# Reading a nanobody interface on YqcD

A glutamate stands on the first helix of YqcD, an uncharacterized protein from Bacillus subtilis, placing a negative charge beside a nonpolar patch of leucine, proline and phenylalanine. Here we compare nanobody variants at that site. All structures and effects on binding are computed predictions, not measurements.

Target sequence: MNIGEAILFKYPTADPTKDFIVQNNGDGTPSYIAEWNIRAPIPTEAELKTWWEELQSTSAYEPPVQVDLLARELSQEKLARKQLEELNQTLGSELSKIKLQLLTLQGGQGS

Starting nanobody: QVQLVESGGGVVQPGRSLRLSCAASGFTISDYYMGWYRQAPGKQRELVASISSGGGRTNYADSVKGRFTISRDNSKNTMYLQMNSLKPEDTAVYYCARYDFGGSYHGDSKAYWGQGTQVTVSS

Predicted complex (target, then binder):
């Protein structure tokens, strides 16, 4: 559950940098409301859960086709990055080979 | 790394239009609530418009309703602010922000901010 999004579902005009603060302590405990400056009662955990469930059930999200297209694009970008990384490693290996060959030729000329 | 770069600001006469862009990298904009903020000289930064993760929910400050439109193009990973019927009171540095709910030990909701783009509306 993303309680910040649940709050913005209920109070869409709120500024999430000023009107409330959601904090996670990083110790495995759930996120909580650390500050509440909205002119309304601070919501209970049960209310936040209800708002979150309502948000999940509304029709206000992007179509699945757009999500599929974005996921495909991300996968293609990850593959392209992996291919570039492999090419960089191959180029680095070839440069090391050329450097060693140059050192061998310089030493073989033994002057 | 997360990066936001605003562009499209400038000097315009009252009644004219500008379109601001916020190019995002290091994350997918459709996964996050995002917003446009502005800060005029000597004033606190204020929320101008926001758009939900998924894009189905938008919201506006009263001072810009009917004049400004927030949108995004997921294929370009870019958020926009179309600003019509500009007034001198819209003069400010405009920032895009990505919200980060469940923040750090610092007790704040973290947001990632761009560097800002200047909009000046004067005759």
């Amino acid at each position: 559950m993303n309680i910040g999004e649940a709050i913005l579902f209920k109070y869409p005009t709120a500024d999430p940098t000023k009107d409330f603060i959601v904090q996670n302590n990083g110790d495995g405990t759930p996120s909580y409301i650390a500050e509440w400056n909205i002119r309304a009662p601070i919501p209970t955990e049960a209310e936040l859960k209800t708002w979150w469930e309502e948000l999940q059930s509304t029709s206000a999200y992007e179509p699945p086709v757009q999500v599929d297209l974005l996921a495909r694009e991300l996968s293609q970008e990850k593959l392209a990055r992996k291919q570039l990384e492999e090419l960089n490693q191959t180029l680095g290996s070839e440069l090391s080979k050329i450097k060693l060959q140059l050192l061998t030729l310089q030493g073989g000329q033994g002057s | 790394q997360v990066q936001l770069v605003e562009s499209g600001g400038g000097v315009v006469q009252p009644g004219r239009s500008l379109r601001l862009s916020c190019a995002a990298s290091g994350f997918t904009i459709s996964d996050y609530y995002m917003g446009w903020y502005r800060q005029a000289p000597g004033k606190q930064r204020e929320l101008v418009a926001s758009i939900s993760s998924g894009g189905g929910r938008t919201n506006y400050a009263d001072s810009v309703k009917g004049r400004f439109t927030i949108s995004r193009d997921n294929s370009k990973n870019t958020m926009y602010l179309q600003m019509n019927s500009l007034k001198p009171e819209d003069t400010a540095v405009y920032y895009c922000a990505r919200y980060d709910f469940g923040g750090s030990y610092h007790g704040d909701s973290k947001a990632y901010w761009g560097q800002g783009t200047q909009v000046t509306v004067s005759s």

Numbering is sequential along each chain and follows no antibody scheme. At the start, Phe101 in the binder's third binding loop, CDR3, rests against target Asn2, Gly4, Glu5, Leu8, Pro16 and Phe20. Binder Tyr33 in CDR1 and Ser53 in CDR2 also meet Glu5, while the framework reaches target Asp15 and Thr17. Each candidate is built on, and compared with, the best so far, called the working design. Substitutions are always in the binder.

## 1. Positions 99, 103 and 104

Valine in place of Tyr99, asparagine in place of Gly103 and tyrosine in place of Ser104 leave predicted binding about the same. Asn103 gains hydrogen bonds to target Val22 and Asn24, and Tyr104 to target Asn2, but the pose shifts and binder Ser53 loses its bond to Glu5. Gains and losses may cancel, and the starting design stays.

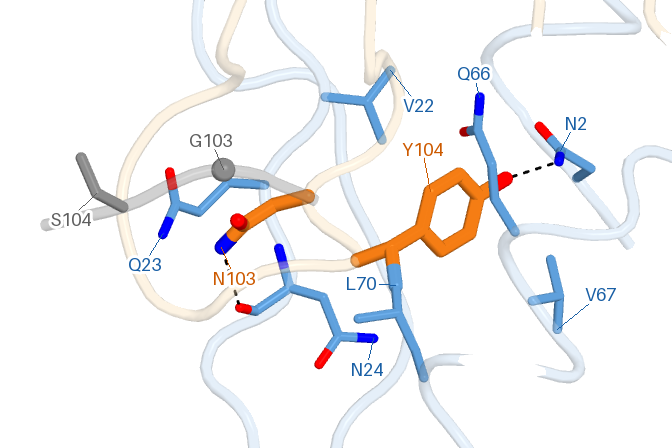
Tyr104 and Asn103 near target Asn2, Val22 and Asn24, with the old binder overlaid on the new pose, old side chains gray, new ones orange and target residues blue. Dashes in these pictures mark polar contacts in a single prediction; some don't hold up in repeat predictions, and the text doesn't count them.

## 2. Position 99

Serine in place of Tyr99: a worse predicted binder. The tyrosine lies against target Pro16 and Thr17, and a small polar serine probably cannot cover that surface, though the new pose is too uncertain to confirm this.

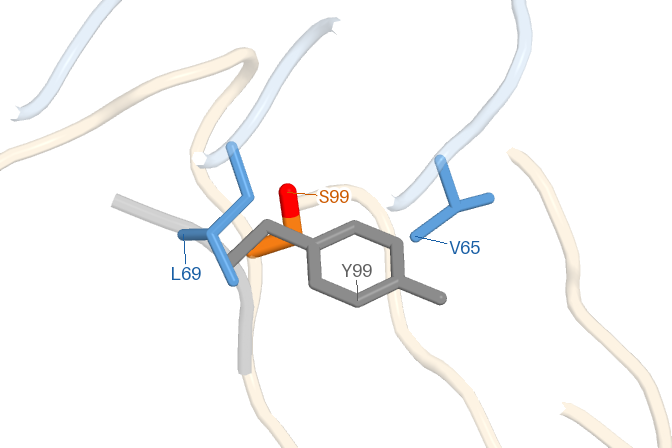
Serine in place of Tyr99, in overlay, with target Val65 and Leu69.

## 3. Positions 54, 56 and 109

This candidate has phenylalanine in place of Gly54, valine in place of Gly56 and isoleucine in place of Ser109, and its predicted binding is probably weaker. The CDR2 glycines graze target Glu62 and Ala60, while Ser109 hydrogen-bonds to the backbone of target Val22. Larger side chains could strain the loop, but no dependable pose emerges.

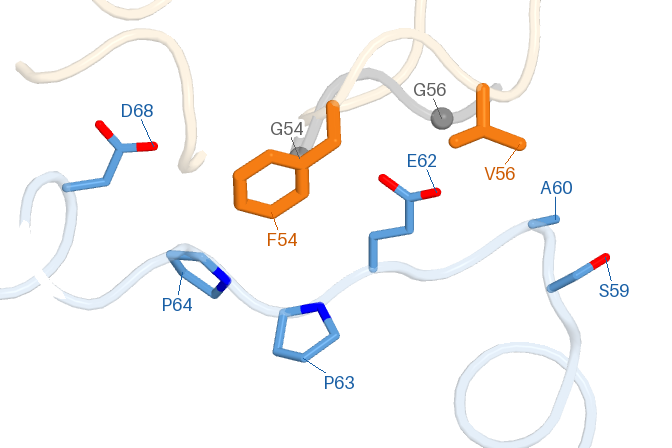
Phenylalanine and valine in place of Gly54 and Gly56, with target Ala60, Glu62 and Pro63.

## 4. Positions 33, 105 and 109

The variant with leucine in place of Tyr33, histidine in place of Tyr105 and valine in place of Ser109 shows poorer predicted binding. It gives up the ring that meets target Glu5 and Leu8, as well as the serine hydroxyl near target Val22. Either could matter, but the new contacts are uncertain.

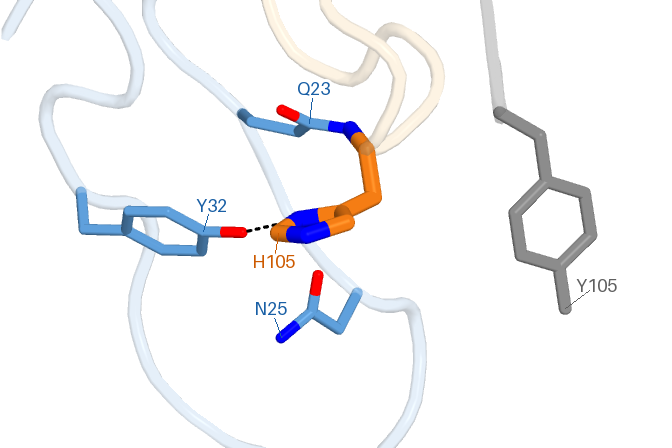
Histidine in place of Tyr105, in overlay, with target Gln23, Asn25 and Tyr32.

## 5. Positions 30, 57 and 107

Arginine in place of Ser30, tyrosine in place of Arg57 and tryptophan in place of Gly107 appear to compromise modelled binding. Of the original residues, only Arg57 makes substantial contact, against target Phe9. Without a reliable new pose, the loss goes unexplained.

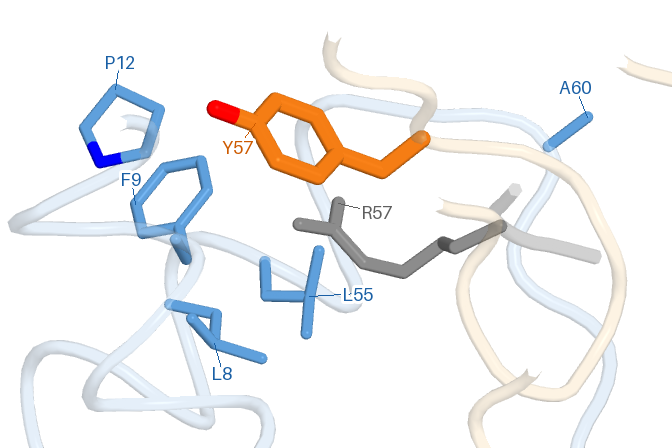
Tyrosine in place of Arg57, with target Phe9, Leu55 and Ala60.

## 6. Positions 54, 59 and 109

Introduced together, histidine in place of Gly54, phenylalanine in place of Asn59 and valine in place of Ser109 are a probable setback for predicted binding. Asn59 and Ser109 donate hydrogen bonds to the target backbone at Pro12 and Val22. Their nonpolar replacements cannot, a plausible cost, although the pose is unresolved.

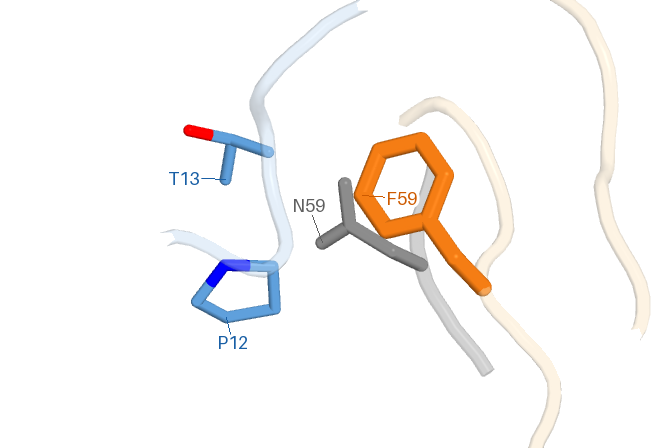
Phenylalanine in place of Asn59, with target Pro12 and Thr13.

## 7. Positions 28, 59 and 101

Methionine in place of Thr28, glutamate in place of Asn59 and isoleucine in place of Phe101 make predicted binding neither stronger nor weaker. The ring on the target's nonpolar patch may therefore be dispensable, though the other substitutions and an uncertain pose limit that inference. The starting design remains the working design.

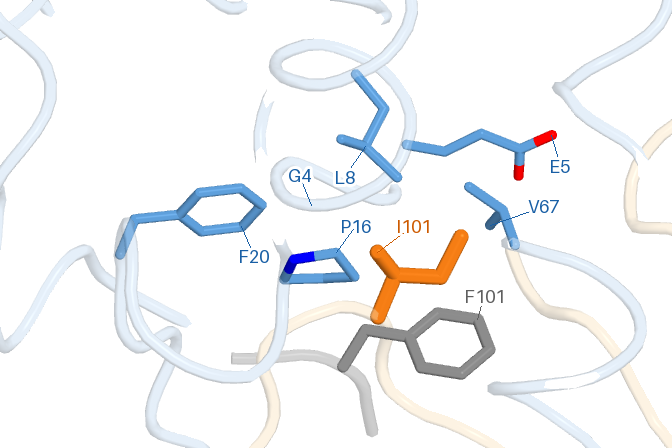
Isoleucine in place of Phe101, in overlay, with target Gly4, Leu8, Pro16 and Phe20.

## 8. Position 101

Leucine in place of Phe101: a far better predicted binder. Leucine keeps the packing against target Gly4, Glu5, Leu8, Pro16 and Phe20, and in a shifted pose its backbone hydrogen-bonds to that of Gly4. Smaller than phenylalanine and branched farther from the backbone than isoleucine, it may let the loop settle against the helix. This becomes the working design.

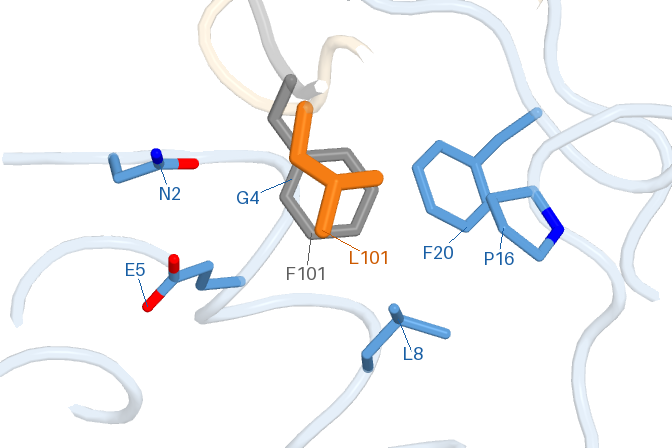
Leucine in place of Phe101, with target Gly4, Glu5, Leu8, Pro16 and Phe20.

## 9. Positions 99 and 104

Here the variant carries valine in place of Tyr99 and tyrosine in place of Ser104, and its computed binding is on par with the working design's. Val99 still meets target Pro16 and Thr17, and Tyr104 hydrogen-bonds to target Asn24. The binder moves, however, and Leu101 loses its bond to target Gly4, perhaps offsetting the gain. Neither substitution is kept.

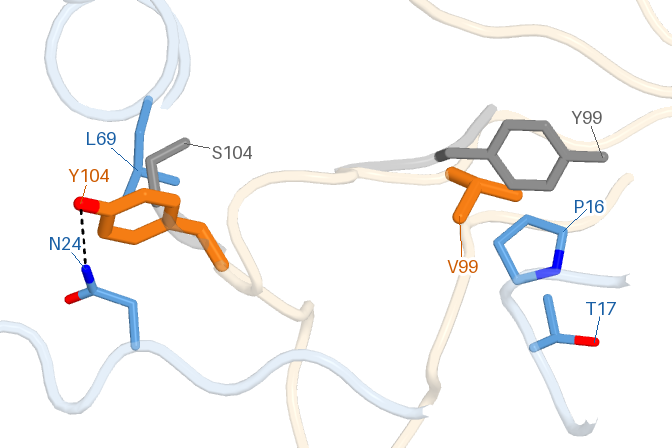
The Tyr104 and Val99 substitutions, in overlay, with target Pro16, Thr17, Asn24 and Leu69.

## 10. Positions 52, 99 and 103

The candidate with asparagine in place of Ser52, valine in place of Tyr99 and aspartate in place of Gly103 shows poorer modelled binding. Asp103 hydrogen-bonds to target Asn2, while Asn52 finds no steady partner. Leu101 again loses its hold on target Gly4 and Phe20, but candidate 9 tolerates that, so it is at most a partial explanation.

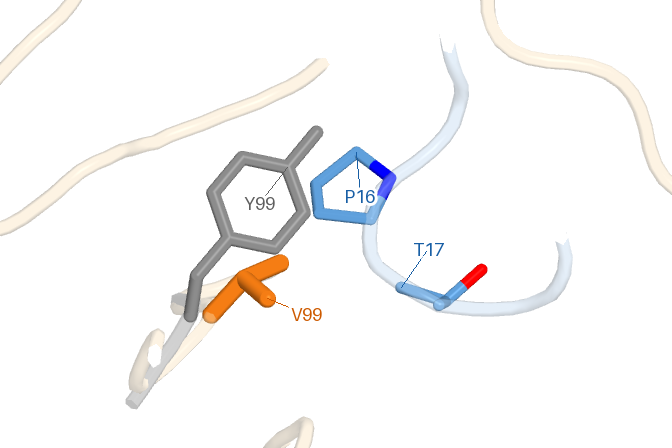
Valine in place of Tyr99, in overlay, with target Pro16 and Thr17.

## 11. Position 106

Serine in place of His106 appears to weaken predicted binding. The histidine only brushes target Gln23, Asn24 and Asn25, whereas Ser106 hydrogen-bonds to target Ser31 and Asp68. The accompanying shift separates binder Leu101 from target Phe20 and binder Lys110 from target Thr17. These mixed changes do not clearly explain the result, and they show why new hydrogen bonds alone are a poor guide.

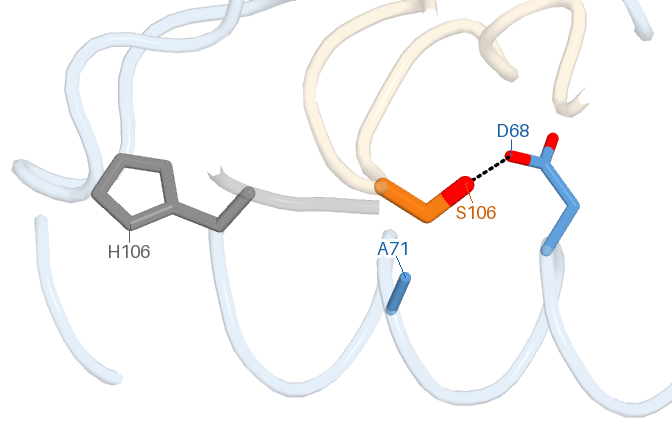
Serine in place of His106, in overlay, with target Asp68 and Ala71.

## 12. Positions 52 and 104

In this binder, arginine in place of Ser52 and tyrosine in place of Ser104 are a large setback for predicted binding. Ser52 has no steady target contact, and a long charged replacement may not fit there. Since candidates 1 and 9 tolerate Tyr104, suspicion falls on the arginine, but it is not tested alone and the pose is unreliable.

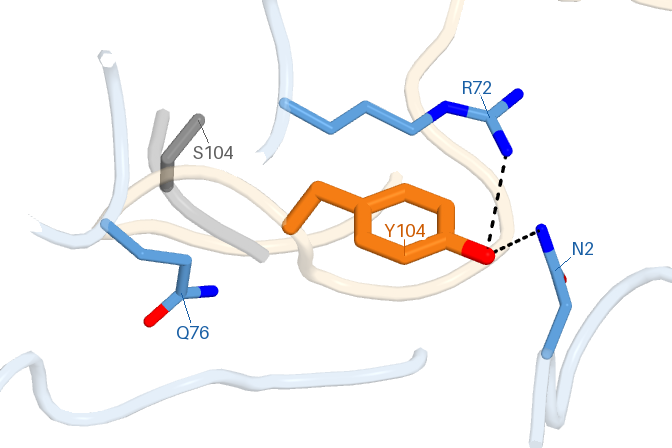
Tyrosine in place of Ser104, in overlay, with target Asn2, Arg72 and Gln76.

## 13. Positions 57, 59 and 102

Alanine in place of Arg57, tryptophan in place of Asn59 and valine in place of Gly102 render predicted binding far weaker. In the working design, Arg57 lies against target Phe9 and Leu55, and the Gly102 backbone bonds to target Ser31. Lost packing and a crowded CDR3 are both plausible, with no trustworthy pose to distinguish them.

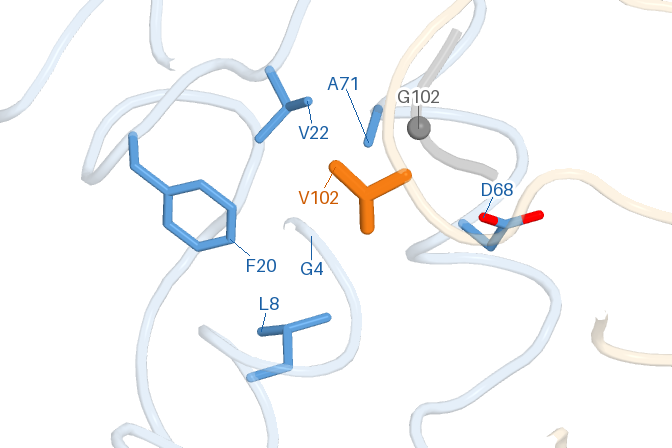
Valine in place of Gly102, in overlay, with target Gly4, Phe20 and Val22.

## 14. Positions 103 and 106

Asparagine in place of Gly103 with serine in place of His106: a worse binder in the model. Asn103 only skims target Asn2 and Ser31, and Ser106 rests on target Gly26. These modest contacts probably fail to repay a shift that costs Leu101 its bond to target Gly4 and its packing against Glu5.

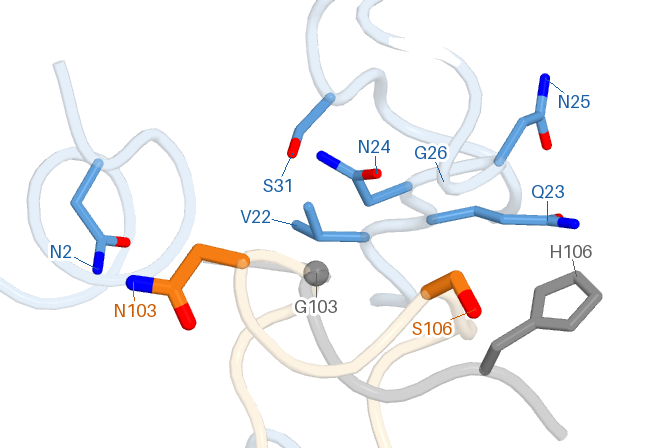
The Ser106 and Asn103 substitutions, with target Asn2, Asn24, Gly26 and Ser31.

## 15. Positions 31, 52 and 99

This variant has threonine in place of Asp31, asparagine in place of Ser52 and valine in place of Tyr99, and its expected binding roughly matches the working design's. Unlike the aspartate, Thr31 in CDR1 reaches target Asp68, Leu69 and Arg72. Meanwhile binder Tyr33 leaves target Glu5 and Leu101 leaves target Phe20, suggesting an even trade. The working design stands.

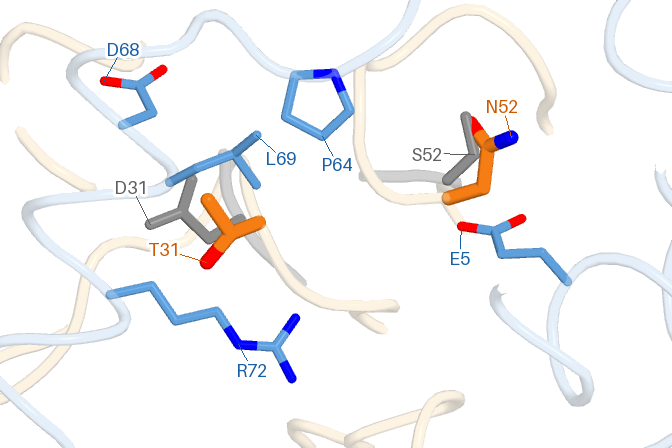
The Thr31 and Asn52 substitutions, in overlay, with target Glu5, Asp68, Leu69 and Arg72.

## 16. Positions 31, 101 and 109

The variant with serine in place of Asp31, phenylalanine in place of Leu101 and glutamine in place of Ser109 shows poorer computed binding. The new serine hydrogen-bonds to target Val65 and Asp68, and the glutamine to target Pro16 and Val22. Phe101 covers the nonpolar patch but lacks the backbone bond to target Gly4. A cost there would agree with candidate 8, though the other substitutions may contribute.

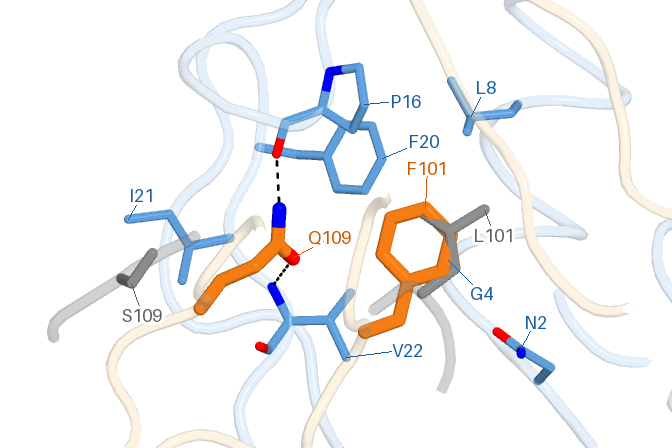
The Phe101 and Gln109 substitutions, in overlay, with target Gly4, Pro16, Phe20 and Val22.

## 17. Positions 31, 57 and 103

Tyrosine in place of Asp31, methionine in place of Arg57 and glutamine in place of Gly103 appear to compromise predicted binding. Tyr31 and Gln103 hydrogen-bond to target Arg72, and Met57 spreads across target Phe9, Leu55, Ala60 and Tyr61. However, binder Leu101 slips off target Leu8 and framework Leu47 off target Asp15, so the gains may come at the expense of more valuable packing.

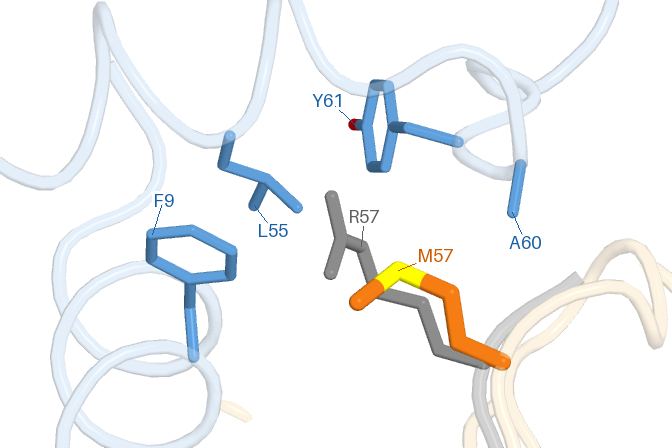
Methionine in place of Arg57, in overlay, with target Phe9, Leu55, Ala60 and Tyr61.

## 18. Positions 103, 104 and 106

Introduced together, asparagine in place of Gly103, tyrosine in place of Ser104 and serine in place of His106 improve predicted binding. The original residues make only glancing contact. In the shifted pose, Tyr104 nestles against target Met1, Ile3, Pro30 and Glu45, hydrogen-bonds to Glu45, and pairs its backbone with target Met1 and Ser31. Asn103 bonds to target Ser31 and Asp68, while Ser106 stays at the margin.

Candidate 14 differs only in lacking the tyrosine, so Tyr104 makes the difference here, plausibly by offering both a ring and a hydroxyl. Candidates 1, 9 and 12 carry it without improving, which suggests it depends on its neighbours. All three substitutions enter the working design.

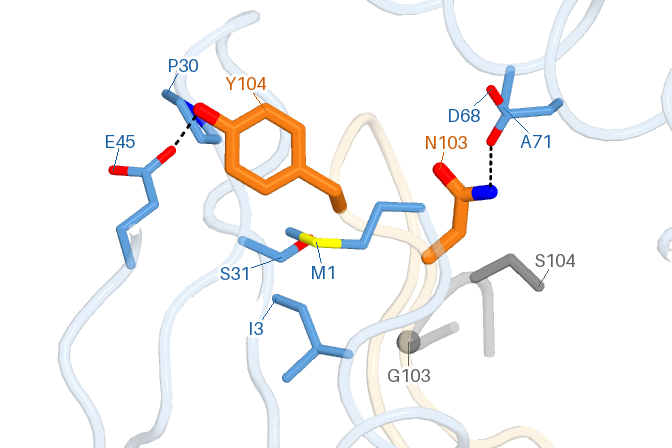
The Tyr104 and Asn103 substitutions, in overlay, with target Met1, Ile3, Ser31, Glu45 and Asp68.

## 19. Positions 53 and 99

Arginine in place of Ser53 and leucine in place of Tyr99 render predicted binding slightly stronger. Ser53 by now scarcely reaches target Glu5, whereas the long, positive arginine forms a salt bridge with it and hydrogen-bonds to the target backbone at Glu62 and Pro63. Leu99 keeps contact with target Pro16 but not Thr17. The charge pairing may explain the small gain, although neither substitution is isolated. Both are carried forward.

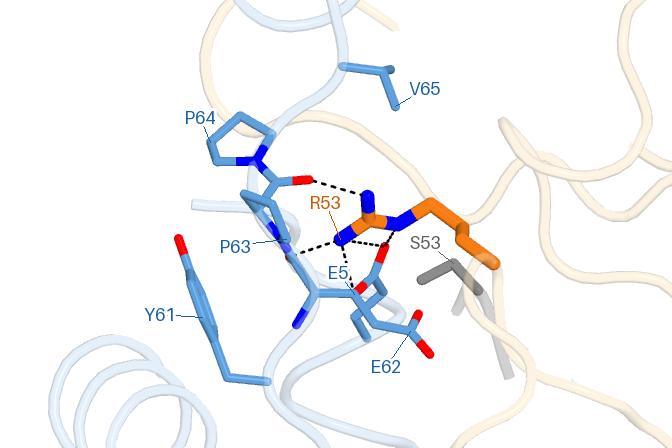
Arginine in place of Ser53, with target Glu5, Glu62 and Pro63.

## The resulting design

Candidate 19 is the best overall, with Arg53, Leu99, Leu101, Asn103, Tyr104 and Ser106. It is predicted to bind far better than the start, and its modelled interface carries moderate confidence.

Final sequence: QVQLVESGGGVVQPGRSLRLSCAASGFTISDYYMGWYRQAPGKQRELVASISRGGGRTNYADSVKGRFTISRDNSKNTMYLQMNSLKPEDTAVYYCARLDLGNYYSGDSKAYWGQGTQVTVSS

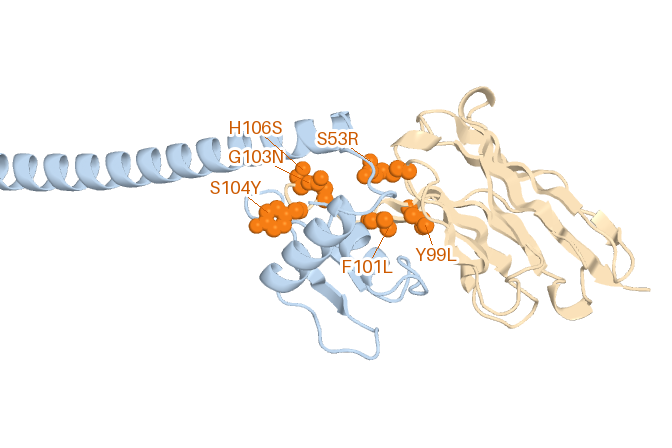
The whole final complex, with the target pale blue, the binder pale orange and side chains that differ from the start as orange spheres.

## What YqcD wants from a binder

The predictions most clearly favor leucine at binder position 101, against target Gly4, Glu5, Leu8 and Pro16, with the backbone of Leu101 and Gly102 bonded to the start of the first helix. They also favor Tyr104 reaching target Ile3, Pro30 and Glu45, when Asn103 and Ser106 accompany it.

With weaker support, they favor arginine at 53, which joins binder Arg57 in pairing with target Glu5 while the CDR2 glycines offer their backbone to target Glu62. Position 99 seems to need nonpolar surface against target Pro16, which tyrosine, valine or leucine can supply. Binder Tyr33 on target Leu8, and framework Tyr37, Leu47 and Trp113 around target Asp15 and Thr17, appear in both the starting and final interfaces.

The predictions disfavor serine at 99, a return to phenylalanine at 101, and Ser106 without Tyr104. Arginine at 52, larger residues at glycines 54, 56 and 102, and replacements for Ser109 also warrant caution, though they appear only in combinations. Extra contacts often bring no predicted benefit when the binder shifts to make them, so weigh each against what is lost around position 101.